Scientist: This site mixes exposed charges with nonpolar and aromatic patches, across helices and loops. How can a nanobody cover the greasy parts while satisfying the polar ones? The target is a Bacteroidota protein annotated as "transposase and inactivated derivatives", possibly a single domain.

The target sequence is: MAYNKKGYYKRAKALQELTARYYEPERHDRCYKWVWRKYVYPQFGICYHSYLRYLHTAVPGEAL

The starting nanobody is: DVQLVESGGGVVQPGGSLRLSCVASGYTSSILWMGWYRQAPGKEREKVAHIKLGGETGYADSAKGRFTISRDESKNTVYLQMNSLRPEDTAAYYCRADSFDYPPGYWGQGTLVTVSS

The two are predicted to dock like this:
Amino acid sequence: MAYNKKGYYKRAKALQELTARYYEPERHDRCYKWVWRKYVYPQFGICYHSYLRYLHTAVPGEAL
Amino acid sequence: DVQLVESGGGVVQPGGSLRLSCVASGYTSSILWMGWYRQAPGKEREKVAHIKLGGETGYADSAKGRFTISRDESKNTVYLQMNSLRPEDTAAYYCRADSFDYPPGYWGQGTLVTVSS
């Protein structure tokens, strides 16, 4: 099945930006799982594993 | 391997200035949060300043108006400009970076700042 990498990277970037907005180190009410439960799941409907996969995705253009 | 290397520490007189640098390498994902912390002898480590992926910054009350955190266009270098230094700013200063990797957070080994006449 052909995969739309442009759309996939757009979602990955959106989730990374959303996460960067709310994430804070060493706070239980600002960890990745909290951000996922509070902001990601209600808006995107993806499971936590999929969310982490988007976070770990290298988005083209960020290294430039 | 993830590595954070701080530099720019030294000995300065009260009222002086120093610019700390932190170069991050070895990350496979974007760095979403970088910060400076300090630890004086016998004290717990405390946040001094942070900068987020979108450029938003935050400061401890003790640093506001005197310290400025900034990030290089390359995104993996962070600076702390420290002005109007006081003896109570004497501490080891540590860089911290959090990325989308797991585990997300890493610390540098620190750079020593001494403010003394």
């Amino acid at each position: 099945m052909a995969y739309n990498k442009k759309g996939y990277y757009k979602r990955a970037k959106a989730l990374q930006e959303l996460t960067a907005r709310y994430y804070e180190p060493e706070r239980h009410d600002r960890c990745y799982k909290w951000v996922w439960r509070k902001y990601v799941y209600p808006q995107f409907g993806i499971c936590y594993h999929s969310y982490l996969r988007y976070l770990h995705t290298a988005v083209p253009g960020e290294a430039l | 391997d993830v590595q954070l290397v701080e530099s720019g520490g030294g000995v300065v007189q009260p009222g002086g200035s120093l610019r700390l640098s932190c170069v991050a390498s070895g990350y496979t994902s974007s760095i979403l949060w970088m910060g400076w912390y300090r630890q004086a002898p016998g004290k717990e480590r405390e946040k001094v300043a942070h900068i987020k992926l979108g450029g938003e910054t935050g400061y401890a009350d003790s640093a506001k108006g005197r310290f400025t955190i900034s990030r290089d266009e390359s995104k993996n270098t962070v600076y702390l400009q420290m002005n109007s230094l006081r003896p109570e700013d004497t501490a080891a200063y540590y860089c911290r970076a959090d990325s989308f990797d797991y585990p997300p957070g890493y610390w540098g080994q620190g750079t020593l700042v001494t403010v003394s006449s």

Colleague: All structures and outcomes here are model predictions, so experiments might disagree. Numbering runs sequentially along each chain, without an antibody scheme. Each trial mutates the incumbent, the best design so far.

Scientist: The first trial changes the binder's CDR3: R to E at position 96, D to P at 98 and S to H at 99.

Colleague: It scores far below the start, with no reliable pose. R96 originally forms a salt bridge with target E26, while D98 and the S99 backbone hydrogen-bond to target Y23 and Y32, respectively. Charge reversal could repel E26, and proline cannot replace aspartate's bond.

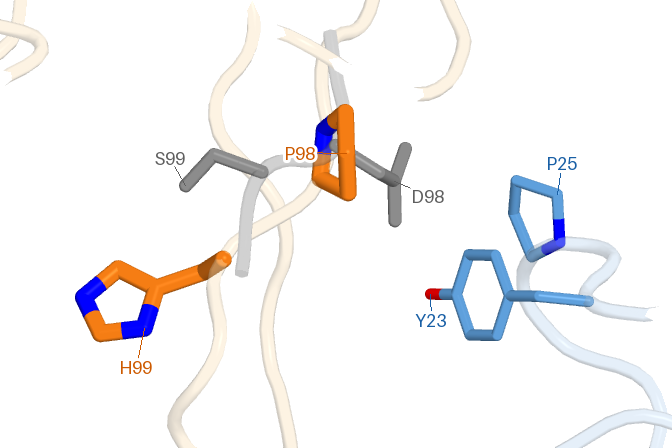
Mutations at 98 and 99 are overlaid on the earlier pose near target Y23 and P25, with old side chains gray, new ones orange and target residues blue. In every panel, a dashed line is a polar contact in that particular model; the text goes by what most predictions agree on, which may be fewer bonds.

Scientist: What about L to R at position 32, D to Y at 101 and Y to D at 102?

Colleague: Predicted binding is much weaker, and the placement is uncertain. CDR1's L32 lies against target T19, A20 and Y23, where burying a charge is probably costly. The other two residues only graze target H56.

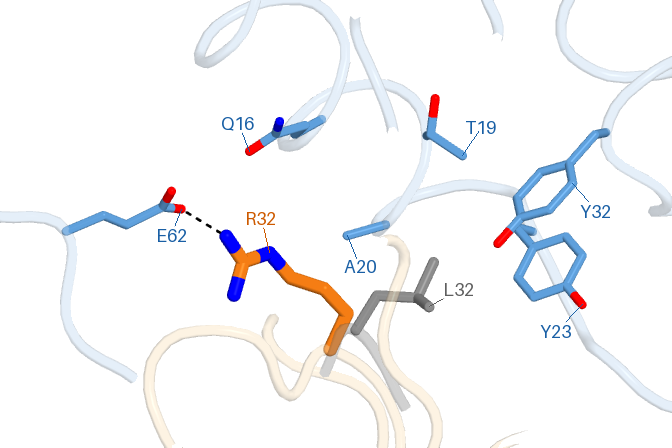
L to R at 32 appears beside target T19, A20 and Y23.

Scientist: And D to L at position 98 with F to L at 100?

Colleague: That pair is computed to be very unfavorable, without a dependable pose. Leucine cannot hydrogen-bond to target Y23 through its side chain, and it may fit poorly where F100 covers target Q16, T19 and L55.

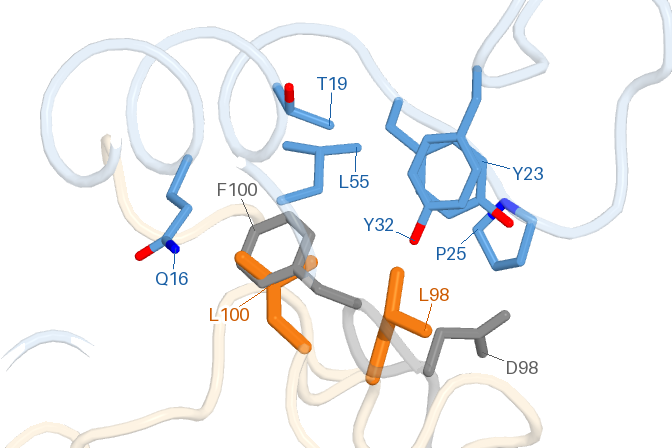
Leucines introduced at 98 and 100 appear with target T19, Y23 and L55.

Scientist: Next come S to I at position 30, S to G at 99 and Y to R at 102.

Colleague: These are expected to hurt, and no clear pose emerges. Isoleucine lacks the hydroxyl of S30, which hydrogen-bonds to target E62. Glycine could keep the backbone bond to target Y32 but may loosen CDR3.

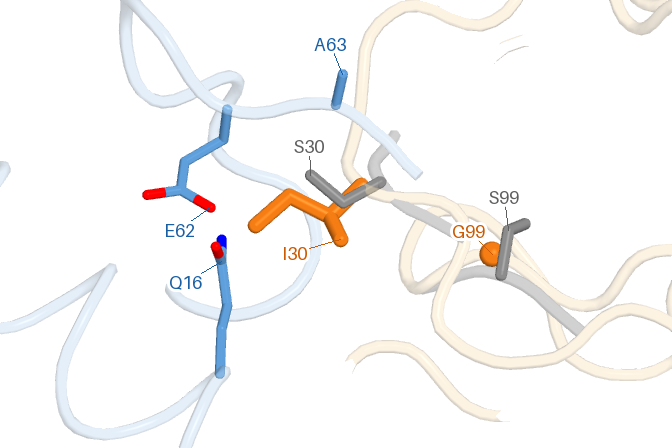
Mutations at 30 and 99 are shown with target Q16, E62 and A63.

Scientist: How about R to A at position 96, D to N at 98 and P to L at 104?

Colleague: The variant is far inferior by the score and cannot be placed reliably. Alanine forfeits the salt bridge to target E26, asparagine removes the charge beside target Y23, and leucine replaces a proline resting on target Y32. Any could contribute.

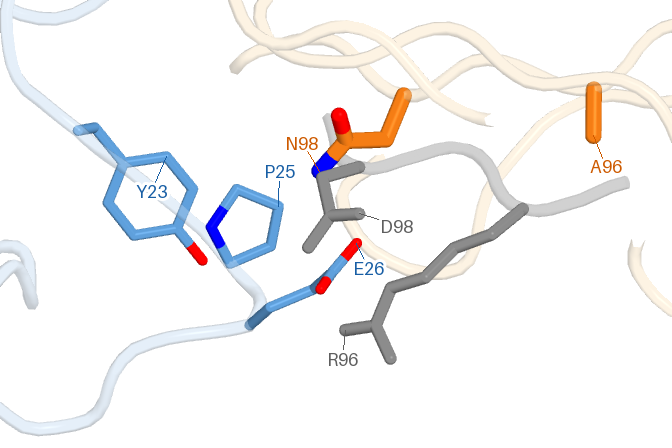
Mutations at 96 and 98 are drawn near target Y23, P25 and E26.

Scientist: Take S to N at position 30, D to T at 98 and F to P at 100.

Colleague: It scores about level with the start, which remains the incumbent. The binder shifts: N30 bonds to the backbone of target V59 instead of to E62, T98 touches target Y23 without the hydrogen bond, and P100 meets target Y32, L55 and H56. A new bond from binder Y37 to target E26 may help offset the losses.

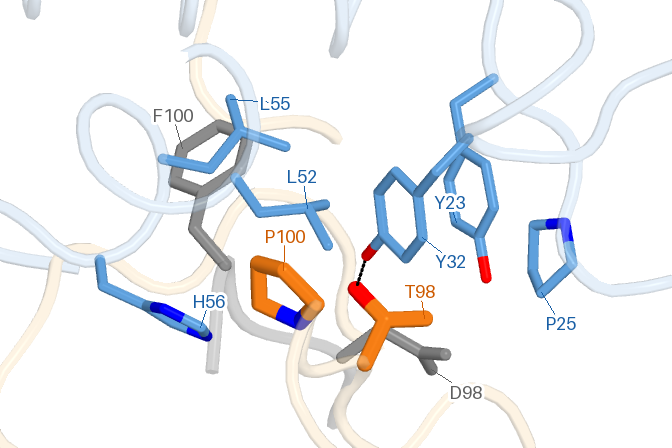
Mutations at 98 and 100 appear near target Y23, Y32 and L55, with the old binder overlaid on the new pose.

Scientist: In CDR2, what do K to I at position 52 and G to I at 54 do?

Colleague: Predicted binding is much stronger, and both enter the incumbent. Position 52 trades a hydrogen bond to the backbone of target R21 for packing on target A20. Position 54, previously without a lasting contact, now lies against target E17 and R21. Isoleucines plausibly suit this helix face because even its charged residues have hydrocarbon stems to cover.

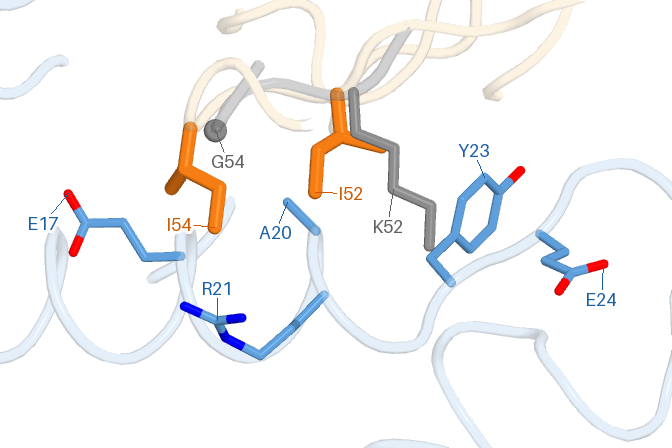
Isoleucines introduced at 52 and 54 appear with target E17, A20 and R21.

Scientist: On that design, consider D to N at position 98 and S to D at 99.

Colleague: They score far below the incumbent, leaving the pose unresolved. Moving the negative charge one residue along may disturb the neighboring hydrogen bonds to target Y23 and Y32.

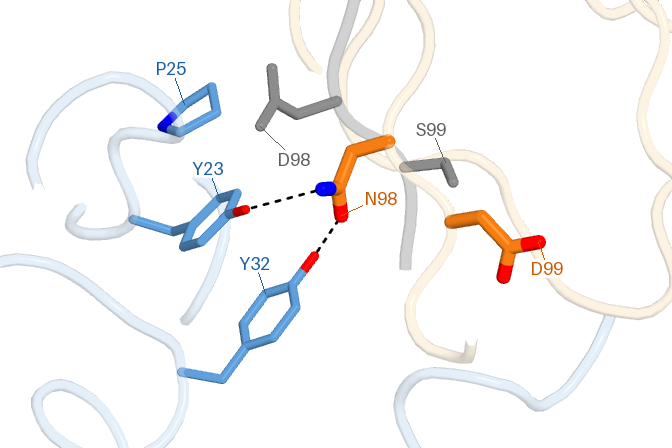
Mutations at 98 and 99 are shown beside target Y23, P25 and Y32.

Scientist: And E to W at position 56 with R to V at 96?

Colleague: Expect that to hurt badly, with no trustworthy pose. CDR2's E56 pairs with target R21, and R96 with target E26. Neutral replacements can form neither salt bridge.

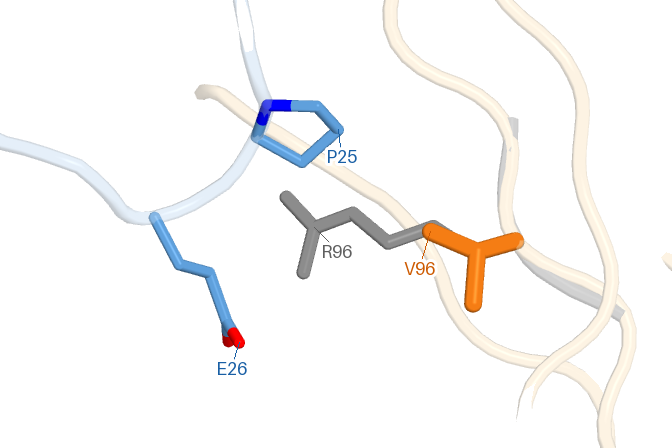
R to V at 96 is overlaid on the earlier pose near target P25 and E26.

Scientist: What follows from L to F at position 32, L to Y at 53 and G to E at 58?

Colleague: This variant is superior by the score, and all three carry forward. F32 keeps target A20 and Y23 but leaves T19 and Y32. Y53 keeps target A20 and exchanges Q16 for E17 and L64. Flat rings may cover the small alanine better. E58 brings a like charge near target E24, but binder framework K47 gains a salt bridge there, possibly compensating.

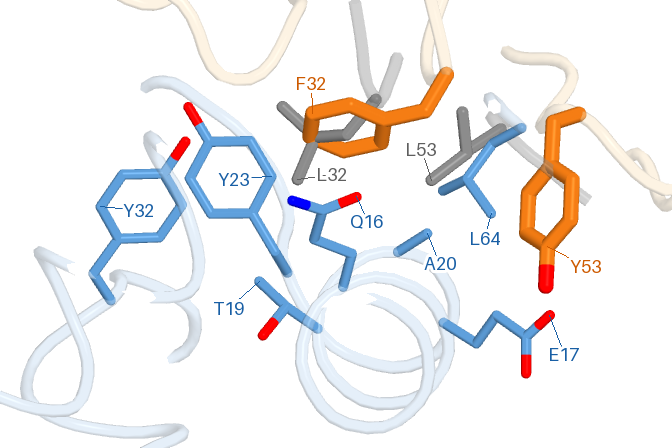
Mutations at 32 and 53 appear with target E17, A20, Y23 and L64.

Scientist: Then I to F at position 31 and M to Q at 34, both in CDR1?

Colleague: They are computed to be favorable and join the incumbent. Their own contacts explain little: neither old residue steadily touches the target, F31 only brushes target L64, and Q34 stays uninvolved. The effect may be indirect, since binder S30 and W33 gain bonds to the backbones of target A63 and Y23, F32 reaches target Y32, and E58 no longer crowds target E24.

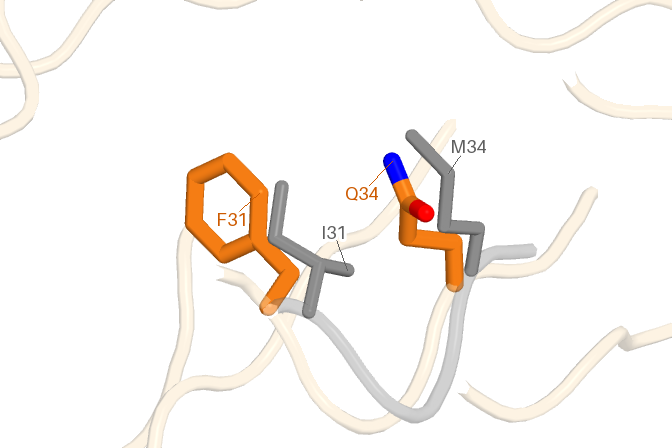
Mutations at 31 and 34 are shown, with no target residue close enough to draw.

Scientist: Suppose we have F to G at position 32 and R to N at 96.

Colleague: Predicted binding is far weaker, and the pose is indeterminate. Glycine removes the ring lying among target A20, Y23, Y32 and L64, while asparagine gives up the charge pairing with target E26.

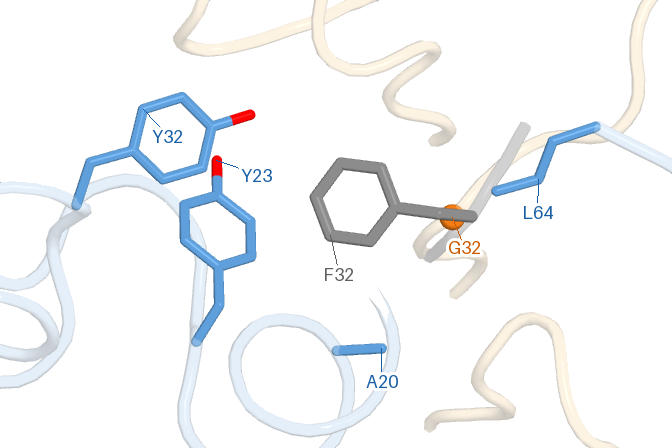
F to G at 32 is overlaid on the earlier pose near target A20, Y23 and Y32.

Scientist: What about E to D at position 56 and D to E at 98?

Colleague: The result is markedly inferior by the score, although both charges are kept. The shorter D56 retains the salt bridge to target R21 but loses its packing. The longer E98 still touches target Y23 and P25 but loses its hydrogen bond. Binder W33 also loses its hold on target Y23 and E24. Side-chain length appears to matter.

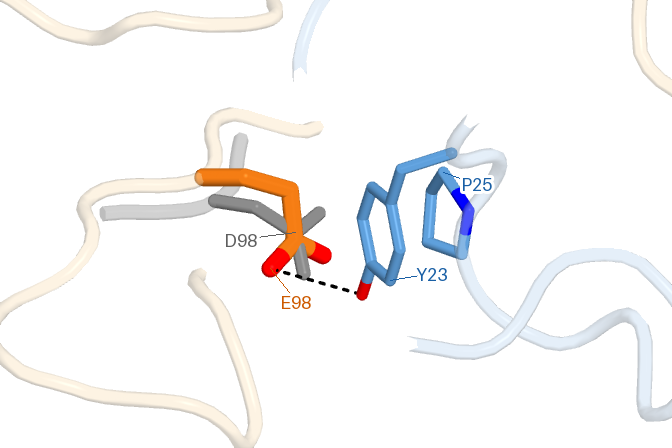
D to E at 98 is drawn beside target Y23 and P25.

Scientist: Next are F to L at position 32, R to H at 96 and F to N at 100.

Colleague: That scores well below the incumbent by a wide margin, with no credible placement. Both phenyl rings contacting target Y32 and L64 disappear, and histidine, short and mostly neutral, is probably a poor partner for target E26.

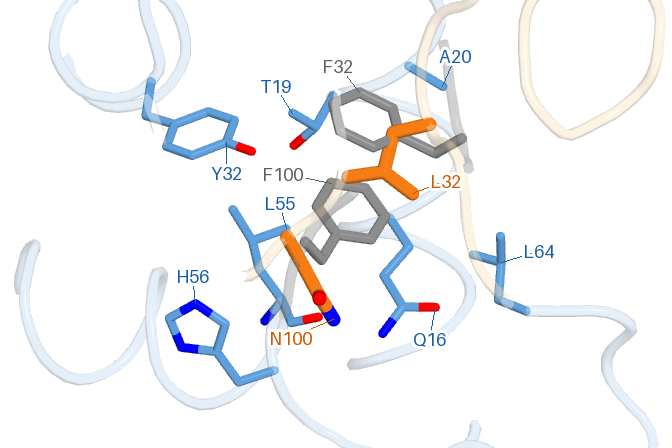
Mutations at 32 and 100 are overlaid on the earlier pose near target Y32, L55 and L64.

Scientist: How do F to Y at position 32 and D to Q at 98 fare?

Colleague: They are computed to be strongly unfavorable, and the binder's position is unclear. The added hydroxyl may not fit around target A20 and Y23, or the longer, neutral glutamine may miss aspartate's bond to Y23.

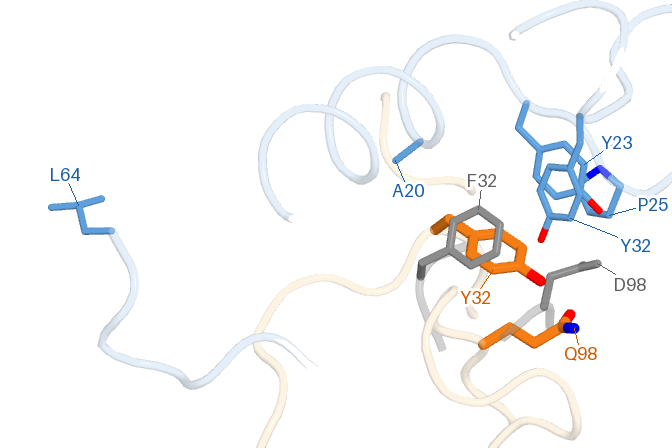
Mutations at 32 and 98 appear with target A20, Y23 and P25.

Scientist: And W to Y at position 33 with D to S at 98?

Colleague: Predicted binding is much weaker, with no settled pose. W33 spans target Y23, E24 and P25 and bonds to the Y23 backbone. A smaller ring, together with a shorter residue at 98, probably loosens the grip on this loop.

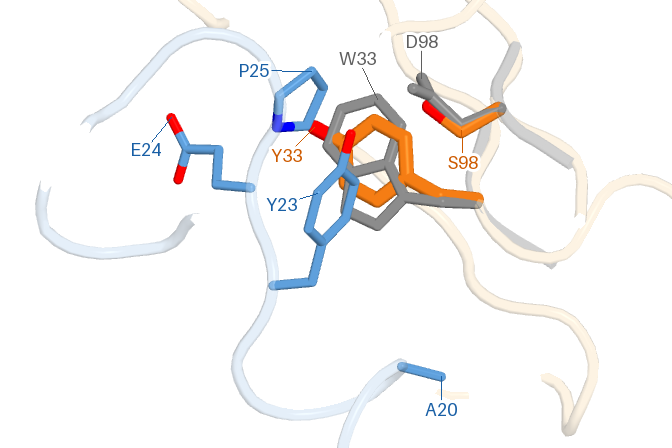
Mutations at 33 and 98 are overlaid on the earlier pose near target Y23, E24 and P25.

Scientist: Consider S to Y at position 30 and R to I at 96.

Colleague: These are expected to hurt considerably. The pose shifts, and Y30 rests on target A58, abandoning serine's bond to the A63 backbone. I96 keeps target P25 but loses E26, suggesting that nonpolar contact cannot replace the salt bridge.

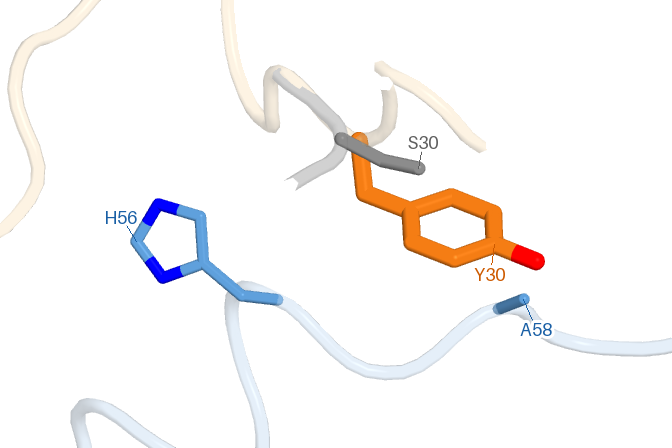
S to Y at 30 appears near target H56 and A58, with the old binder overlaid on the new pose.

Scientist: What of F to Y at position 31, W to N at 33 and D to I at 98?

Colleague: The combination scores far lower and yields no reliable pose. Position 31 hardly contacts the target, so the likelier causes are losing tryptophan's broad face and aspartate's hydrogen bond, both at target Y23.

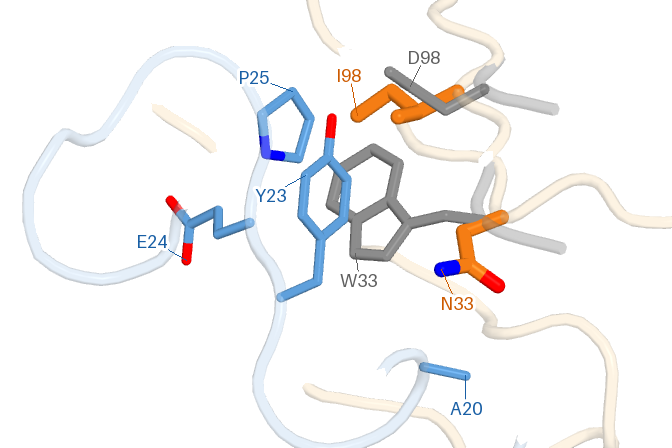
Mutations at 33 and 98 are overlaid on the earlier pose beside target Y23 and P25.

Scientist: And I to K at position 52, Y to L at 53 and D to K at 101?

Colleague: That is greatly inferior by the score. K52 bonds to the backbone of target R21 and pairs with target E24, but both CDR2 positions stop covering target A20, and L53 loses tyrosine's bond to the target E17 backbone. K101 stays peripheral, skimming target A58 and L64 instead of H56. The new polar contacts apparently cannot repay the lost packing.

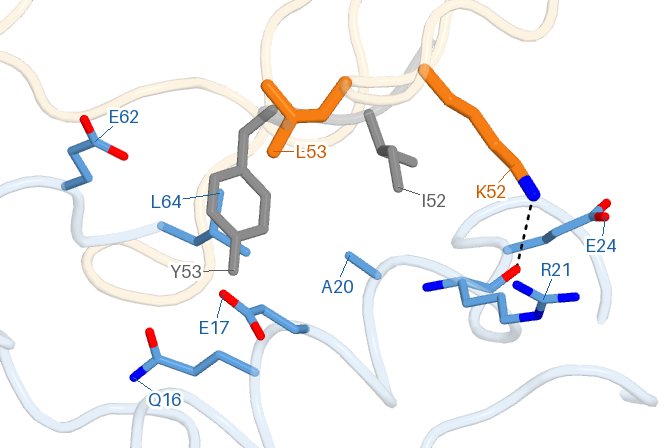
Mutations at 52 and 53 are shown with target E17, A20, R21 and E24.

Scientist: Which design comes out best overall?

Colleague: The one carrying F31, F32, Q34, I52, Y53, I54 and E58. It scores far above the start, and its interface is confidently predicted.

Its sequence is: DVQLVESGGGVVQPGGSLRLSCVASGYTSSFFWQGWYRQAPGKEREKVAHIIYIGETEYADSAKGRFTISRDESKNTVYLQMNSLRPEDTAAYYCRADSFDYPPGYWGQGTLVTVSS

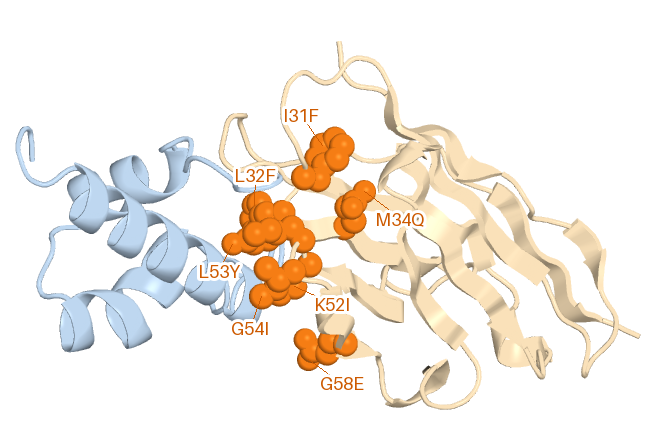
The final complex shows the target in pale blue, the binder in pale orange and mutated side chains as orange spheres.

Scientist: So what does this target want from a binder?

Colleague: Mutations came in groups, so individual roles are inferred. The predictions favor nonpolar and aromatic cover around target A20, from binder F32, I52 and Y53, with F100 against target T19, Y32 and L55. On the target's Y23 to P25 loop they favor W33's broad ring and D98's short hydrogen-bonding side chain, while a small S30 bonds to the target A63 backbone. They also favor complementary charges with enough reach: binder R96 for target E26, E56 for R21 and K47 for E24.

They disfavor designs that put charge at 32 or 52, shrink the ring at 32 or 33, or give up R96. Replacing D98 or F100 breaks even only in one shifted pose, so even conservative swaps there are best avoided.